Substitutions in a nanobody against a YqcC-like domain-containing protein

The target is a YqcC-like domain-containing protein from Enterobacterales: MTPEQLITQRLEQVEAVLREHDLWQSTPPDPSAFDSREPFCLDTLEPLQWLQWVLIPRMHALIAARHPLPQNFAVAPYYEVALVPDQPGVAPLLLTLRQLDALLKDAAV

The starting nanobody, numbered sequentially along its chain, is: QLQLVETGGGLVKPGGSLRLSCVVSGFISINLAMAWVRQAPGKELEWVSDIWPLFGGTYYADSVKGRFTISTDNAKNTLYLQMSSLKPEDTAVYYCARGPGGTPSGMDYWGQGTQVTVSS

In silico complex, binder last:
């Protein structure tokens, strides 16, 4: 499989984990929440909102347009700190995000 | 309320250079991509370049790679596109855009566009 196909699979798995545990939202955040000066919209979005409404759409769009993927990007460290470890869905989510980070690192080399 | 205003378009001979500017009425968010998208006469929108400041990445379409440079000046809330070695096929209306998605359909905010014409 191509790196893009592998990354697409991991993005789909992130969505599947979120849906399985009722963490996938049906209503987007208020548009003003995206106007944050903080990384990951720390002051305006919940951590999983940034994942669902910023990262996942951006990555899919880059792949669909056959654009280069981010090279100095790691998502999992933020979520390892921001999420409660015992919450249902967090363990499989973190595993999937680590796999995504690894694929992005390999694509950069 | 976010407004994007492009300037710097014009007529230029092949091989020439132009610098496009896009002034953002608020501020440039590090969480979202800022992009240049163009539309040649009778053609679909074509993504040209974008910058995603959170990750320090700049990205270019193959057709402009090595000739165009995207940048920002945060103090002036301005996005730039430095175009060099211009070709007739670069003739288009150039739009500044912002959004969570990286395609034209994923962009929330658009400027009015600025015309670039490359002709002898």

All structures and binding effects here are computed rather than measured, and they may be mistaken.

The binder's W52, in the CDR2 loop, rests against target R58 and P70. What does W52→F do? It is predicted to be harmless but no help, and the starting nanobody remains the parent sequence. The smaller ring keeps only R58, while binder F55 gains target L55 and R58 and binder L54 loses target P39. These gains and losses may roughly cancel.

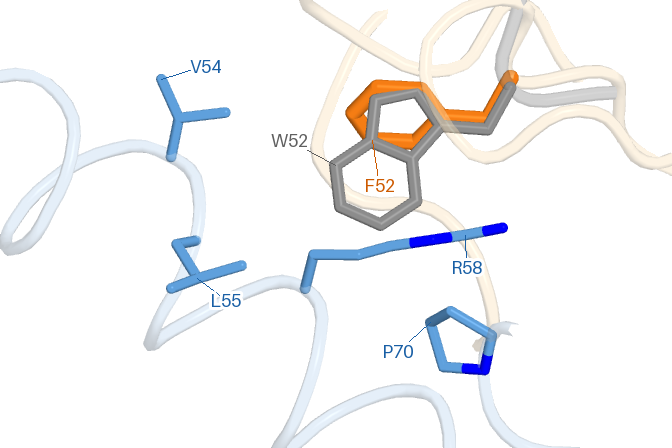
W52→F beside target V54, L55, R58 and P70, with the old side chain gray, the new one orange and target residues blue. Throughout, dashed lines are the polar contacts of just the one model drawn; only those that persist from model to model count as bonds in the text.

Binder L32, in CDR1, touches target F34 and V54, and binder L54, in CDR2, touches target P39 and W50. How does a candidate with L32→W and L54→I fare? Predicted affinity increases, and it becomes the parent sequence. W32 lies against target F34 and R58 and hydrogen-bonds to the F34 backbone, while I54 keeps target W50. Binder D50 trades its salt bridge with target R58 for a hydrogen bond to target H67. Binder N31 bonds to R58 through its backbone, losing contacts with target F40 and C41. The rearrangement may improve the fit, but neither substitution can be credited alone.

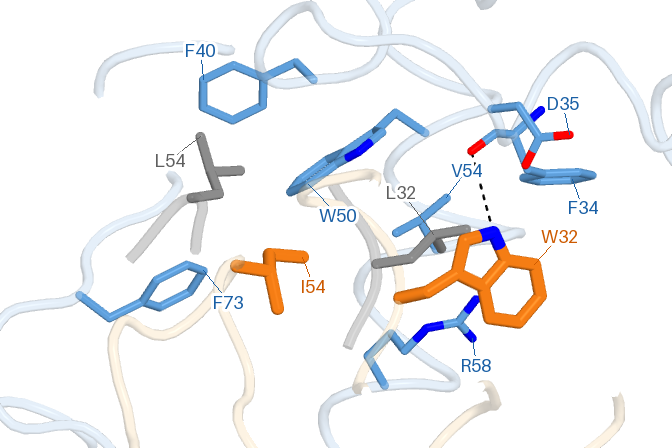
L32→W and L54→I with target F34, W50, V54 and R58.

Binder F27, in CDR1, lies along target D35, S36 and R37. Binder Y59, in CDR2, meets target L62, H67 and P68 and hydrogen-bonds to the P68 backbone. What follows from F27→E with Y59→L? The pair is strongly disfavored by the calculation, which finds no reliable bound arrangement. Losing either aromatic ring could be responsible.

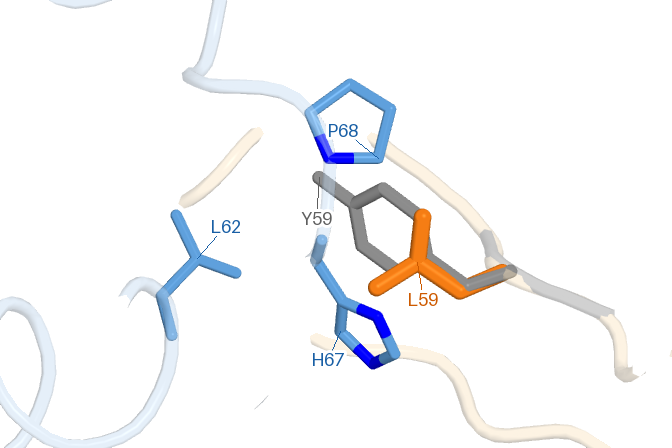
Y59→L, laid onto the parent's pose, with target L62, H67 and P68.

What about W32→Y, replacing the binder tryptophan that contacts target F34 and R58? The predicted effect is positive, and Y32 is carried forward. Tyrosine still touches F34 but gives up the backbone hydrogen bond and R58. The contacts do not explain the gain, though a less bulky side chain may be easier to accommodate.

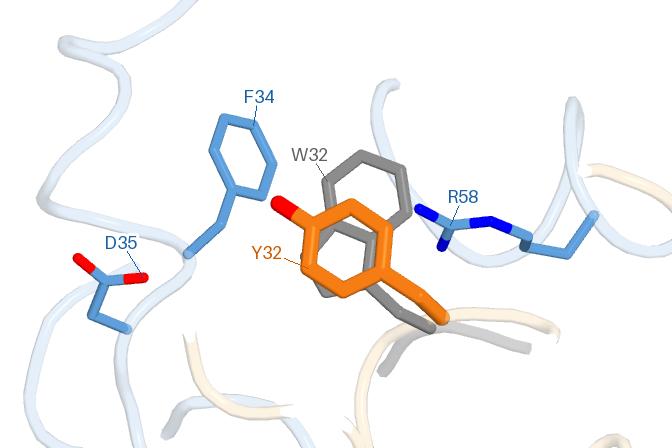
W32→Y near target F34, D35 and R58.

Binder Y59 bonds to the target's P68 backbone, and G102, in CDR3, grazes target A65. What happens with Y59→F and G102→A? Predicted affinity decreases sharply, and the candidate cannot be placed with confidence. Phenylalanine lacks the hydroxyl that presumably makes that bond, but alanine could also restrict the CDR3 backbone.

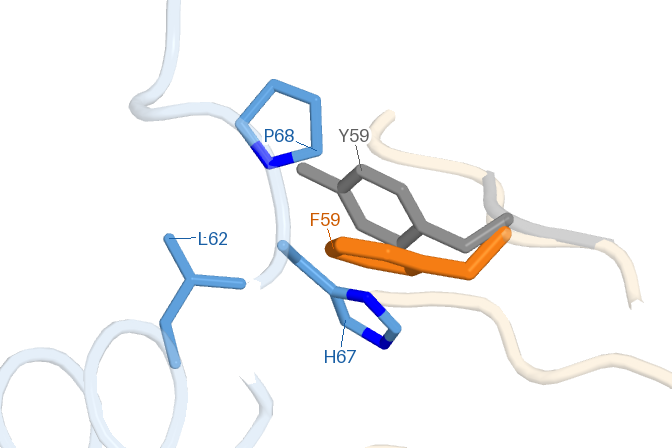
Y59→F on the parent's pose, beside target L62, H67 and P68.

Binder I28, in CDR1, has no consistent contact with the target. Does I28→R matter? It is predicted to be very harmful, leaving no dependable model of the complex. Contacts offer no explanation, although a long, positively charged side chain might be unwelcome near target R37.

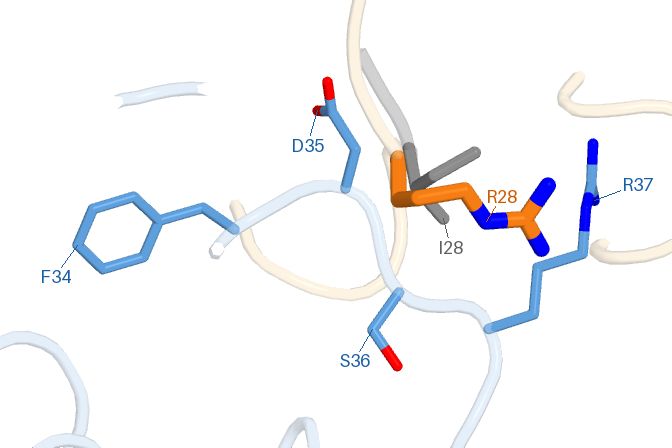
I28→R on the parent's pose, with target F34, D35, S36 and R37.

How does the binder respond to Y32→I and Y59→E, where Y32 touches target F34 and Y59 sits against target L62, H67 and P68? The predicted effect is strongly negative, with no credible binding geometry. A carboxylate would plausibly suit the largely nonpolar site of Y59 poorly, but position 32 may share the blame.

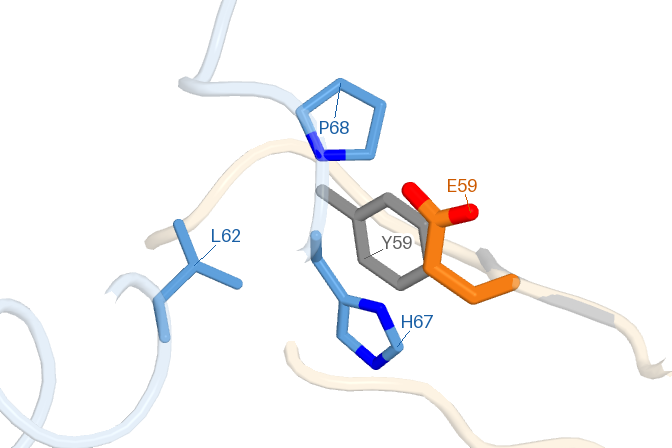
Y59→E on the parent's pose, next to target L62, H67 and P68.

Binder G57, in CDR2, makes no lasting target contact, and P100, in CDR3, only brushes target A61. What comes of G57→V with P100→G? The candidate is favored by the calculation and becomes the parent sequence. V57 reaches target P70, while G100 has no regular partner. The added hydrophobic contact is a plausible reason, though a more flexible CDR3 could also contribute.

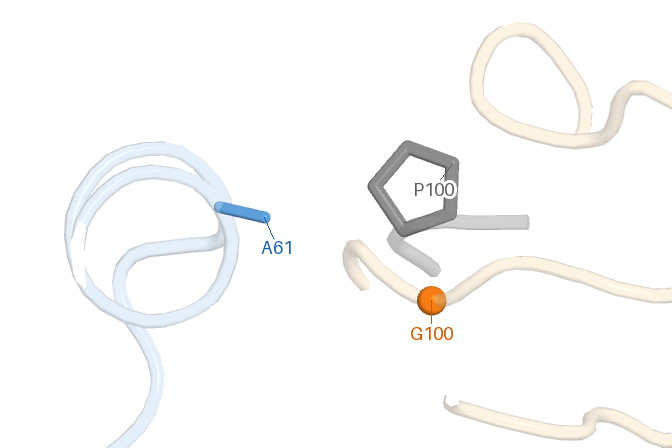
P100→G near target A61.

In this parent sequence, binder I28 leans on target D35 and R37. What is the effect of I28→Q? Predicted affinity is about the same, so I28 stays. Glutamine keeps both contacts and adds target S36, while a backbone hydrogen bond from binder framework residue N74 to R37 disappears. This polar target loop seems not to require a hydrophobic partner here.

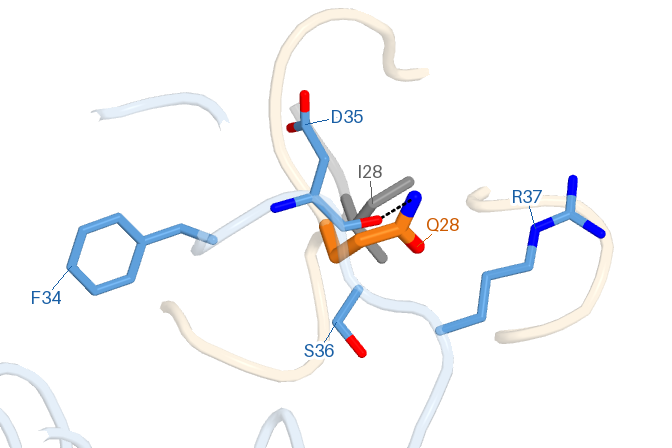
I28→Q alongside target F34, D35, S36 and R37.

Binder I54 now contacts target W50 and R58. What does the reversal I54→L do? The predicted effect is neutral, and I54 is retained. Leucine touches the same residues. Binder Y32 gains contact with target F34, while binder F55 loses target L55 and N74 loses its bond to target R37. The two isomers appear interchangeable, hinting that L32→W drove the earlier paired gain, although the background differs.

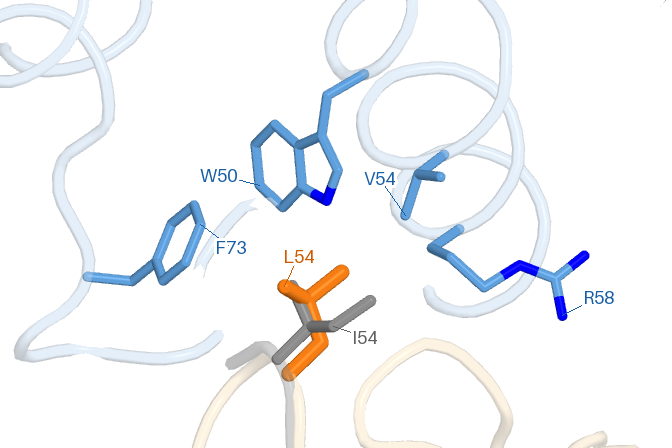
I54→L among target W50, V54, R58 and F73.

By now binder F27 only skims target D35. How does F27→Y fare? It is predicted to be harmless, without benefit, and is not adopted. Tyrosine lies along target D35, S36 and R37 and hydrogen-bonds to the backbones of the first two, while binder N74 loses its bond to R37. The new bonds may do little more than replace bonds to water.

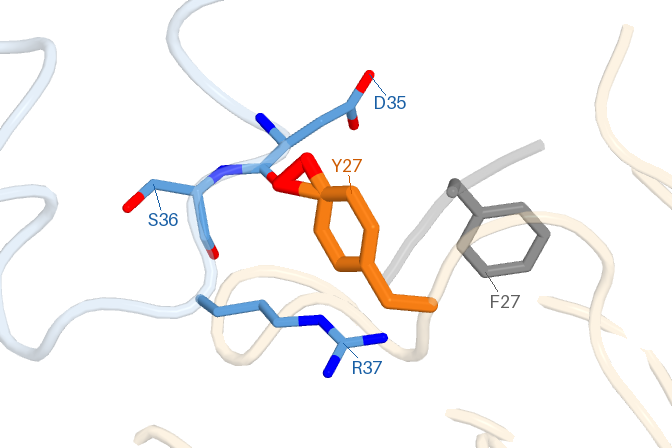
F27→Y with target D35, S36 and R37, the old binder laid onto the new pose.

Binder N31, in CDR1, hydrogen-bonds to the backbones of target F34 and S36, and through its own backbone to target R58. What does N31→V bring? Predicted affinity increases, and V31 joins the parent sequence. Those bonds give way to a contact with target V54. Burying an amide means stripping it of water, so a small nonpolar group may be the better bargain here.

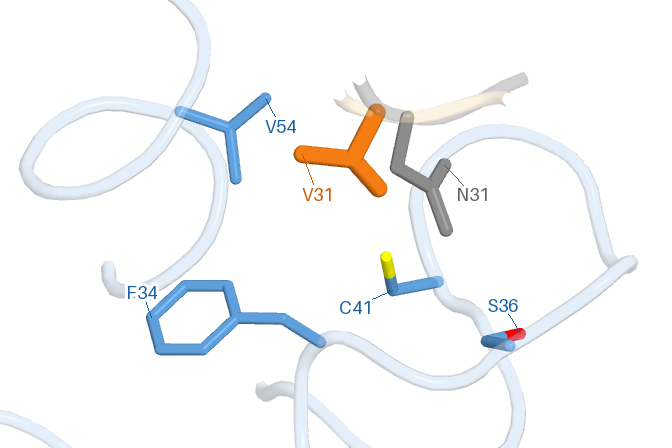
N31→V with target F34, S36, C41 and V54.

Binder Y32 is left with only a glancing contact to target F34. What happens with Y32→R? Predicted affinity hardly changes, and Y32 remains. Arginine finds no steady partner, suggesting that this position now contributes little directly.

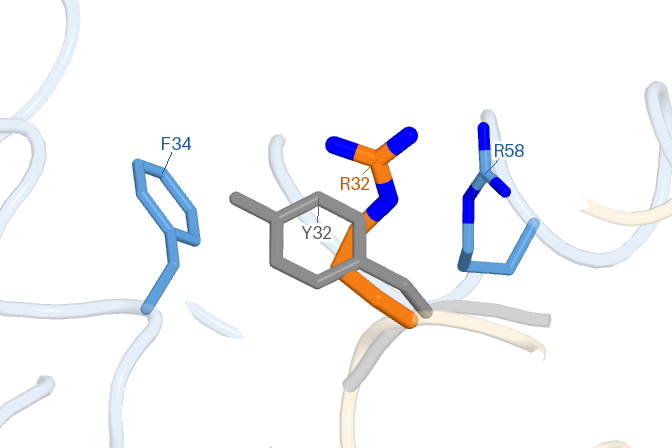
Y32→R near target F34 and R58.

Binder D50, in CDR2, touches and hydrogen-bonds to target H67. What is the result of D50→N? It is strongly disfavored by the calculation, and no trustworthy complex emerges. Asparagine is nearly the same size, so the likely cause is the lost charge or the exchange of an acceptor oxygen for a donor group.

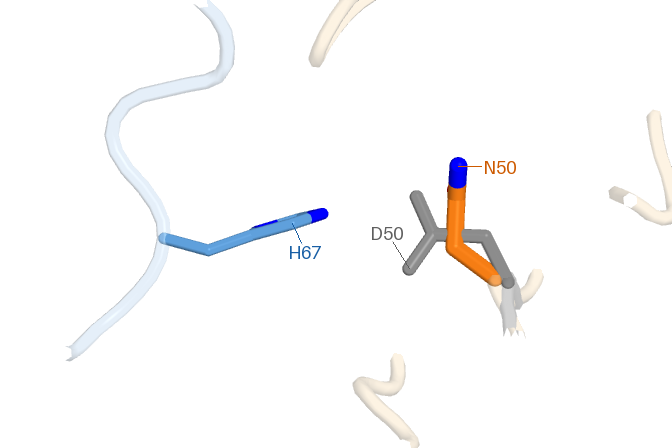
D50→N on the parent's pose, beside target H67.

What about Y59→Q, at the binder tyrosine that meets target L62, H67 and P68? Predicted affinity decreases steeply, and the binder's placement becomes uncertain. This substitution isolates position 59. Glutamine can donate a hydrogen bond, but probably cannot match the reach and broad surface of tyrosine.

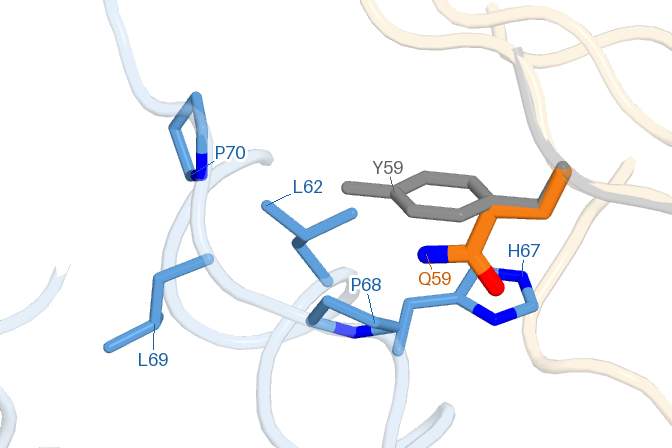
Y59→Q on the parent's pose, with target L62, H67, P68, L69 and P70.

Binder I28 rests on target D35, and G101, in CDR3, lightly touches target A65 and H67. How do I28→N and G101→R fare together? The predicted effect is negative, and neither is kept. N28 retains D35 and bonds to the target's S36 backbone, while R101 reaches target F34. These contacts do not account for the decline, though replacing glycine might strain CDR3.

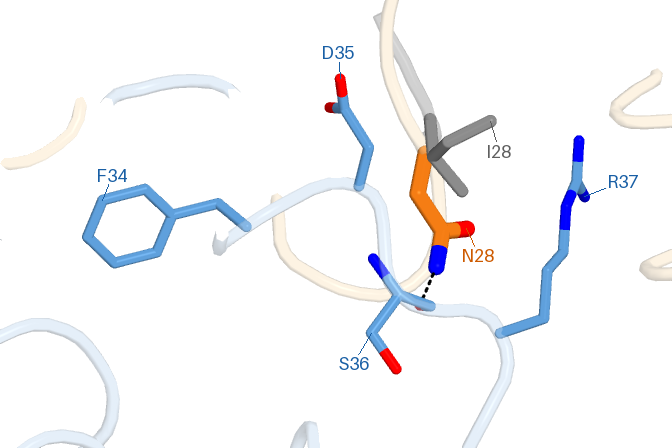
I28→N with target F34, D35, S36 and R37.

Binder F27 grazes target D35, while D50 bonds to target H67. What follows from combining F27→K with D50→N? The pair is predicted to be very harmful, with no convincing bound structure. D50→N alone does the same, so it probably suffices, and the lysine provides no rescue.

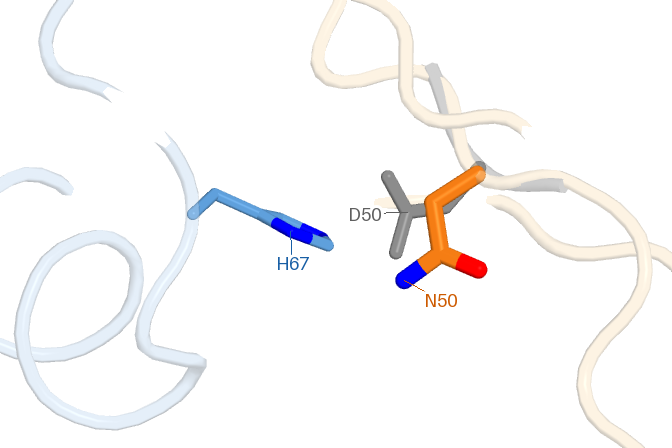
D50→N from this pair, laid onto the parent's pose, with target H67.

In CDR1, binder I30 brushes target S36, R37 and E38, and A33 just reaches target R58. What do I30→Y and A33→D do? The candidate is strongly disfavored by the calculation and has no reliable position on the target. Tyrosine may be too bulky, or aspartate may bury a charge, but the two effects cannot be separated.

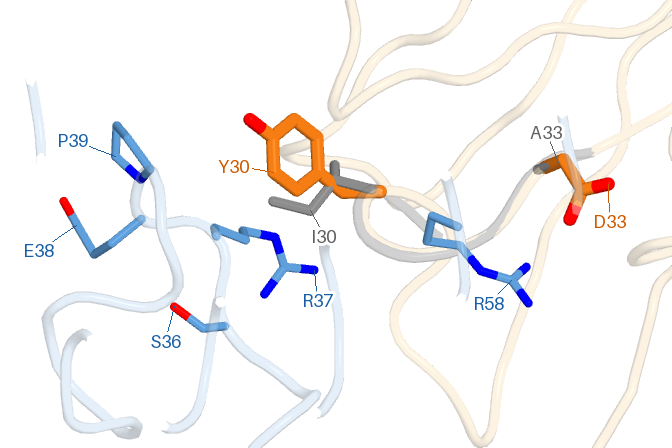
I30→Y and A33→D on the parent's pose, with target S36, R37, E38, P39 and R58.

Binder F55, in CDR2, nestles among target L55, R58, M59, L62, P70 and F73, and binder Y59 holds target L62, H67 and P68. What happens with F55→W and Y59→H? The predicted effect is large and negative, with no well-defined complex. Tryptophan may overfill the pocket, and histidine may fall short of the P68 backbone. Either could be enough.

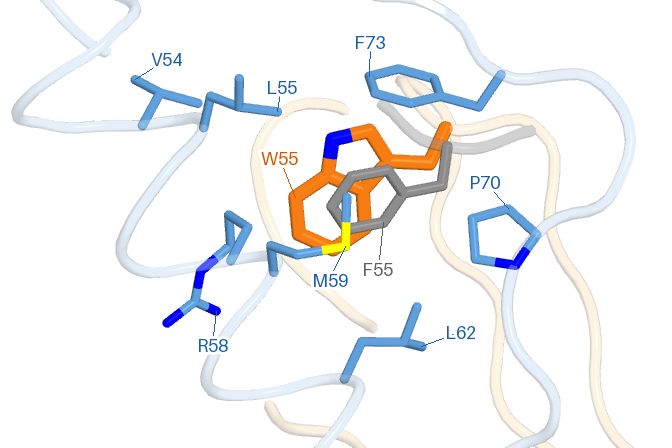
F55→W on the parent's pose, among target L55, R58, M59, L62, P70 and F73.

The best design carries N31→V, L32→Y, L54→I, G57→V and P100→G. The calculation favors it greatly over the starting nanobody, and its interface is modelled with moderate confidence. Its sequence is: QLQLVETGGGLVKPGGSLRLSCVVSGFISIVYAMAWVRQAPGKELEWVSDIWPIFGVTYYADSVKGRFTISTDNAKNTLYLQMSSLKPEDTAVYYCARGGGGTPSGMDYWGQGTQVTVSS

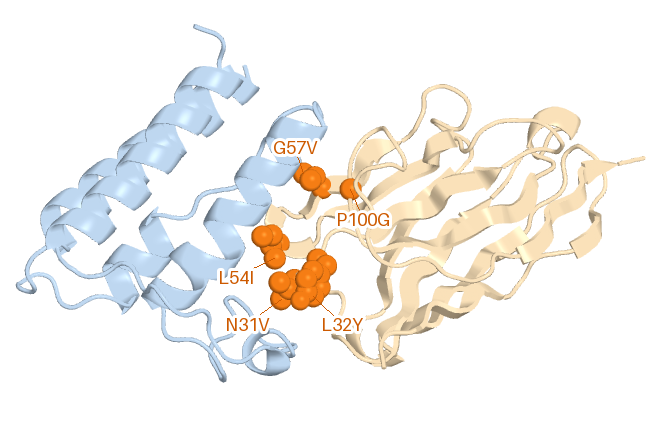
The whole final complex, with the target pale blue, the binder pale orange and side chains that differ from the start as orange spheres.

The predictions favor an interface carried mainly by the binder's CDR2. F55 fills a largely hydrophobic target pocket, and W52 covers target A61, L62, A65 and H67. Aspartate at binder position 50 bonds to H67, which the binder's framework W47 also touches, and tyrosine at 59 combines ring contacts with a bond to the target's P68 backbone. Around this core, the calculation favors aliphatic binder side chains: valine at 31 against target V54, isoleucine or leucine at 54 against target W50, and valine at 57 against target P70, the last tested only with glycine at 100. At binder position 32, tyrosine is preferred to tryptophan, and arginine later does about as well.

The predictions argue against asparagine at binder position 50, arginine at 28 and replacing Y59. Larger or charged residues at binder positions 30, 33, 55, 101 and 102 are suspect too, though each is tested only in a pair. Extra contacts with the target loop from D35 to R37 bring no predicted gain, so the calculation favors preserving the CDR2 anchors and adding compact nonpolar contacts beside them.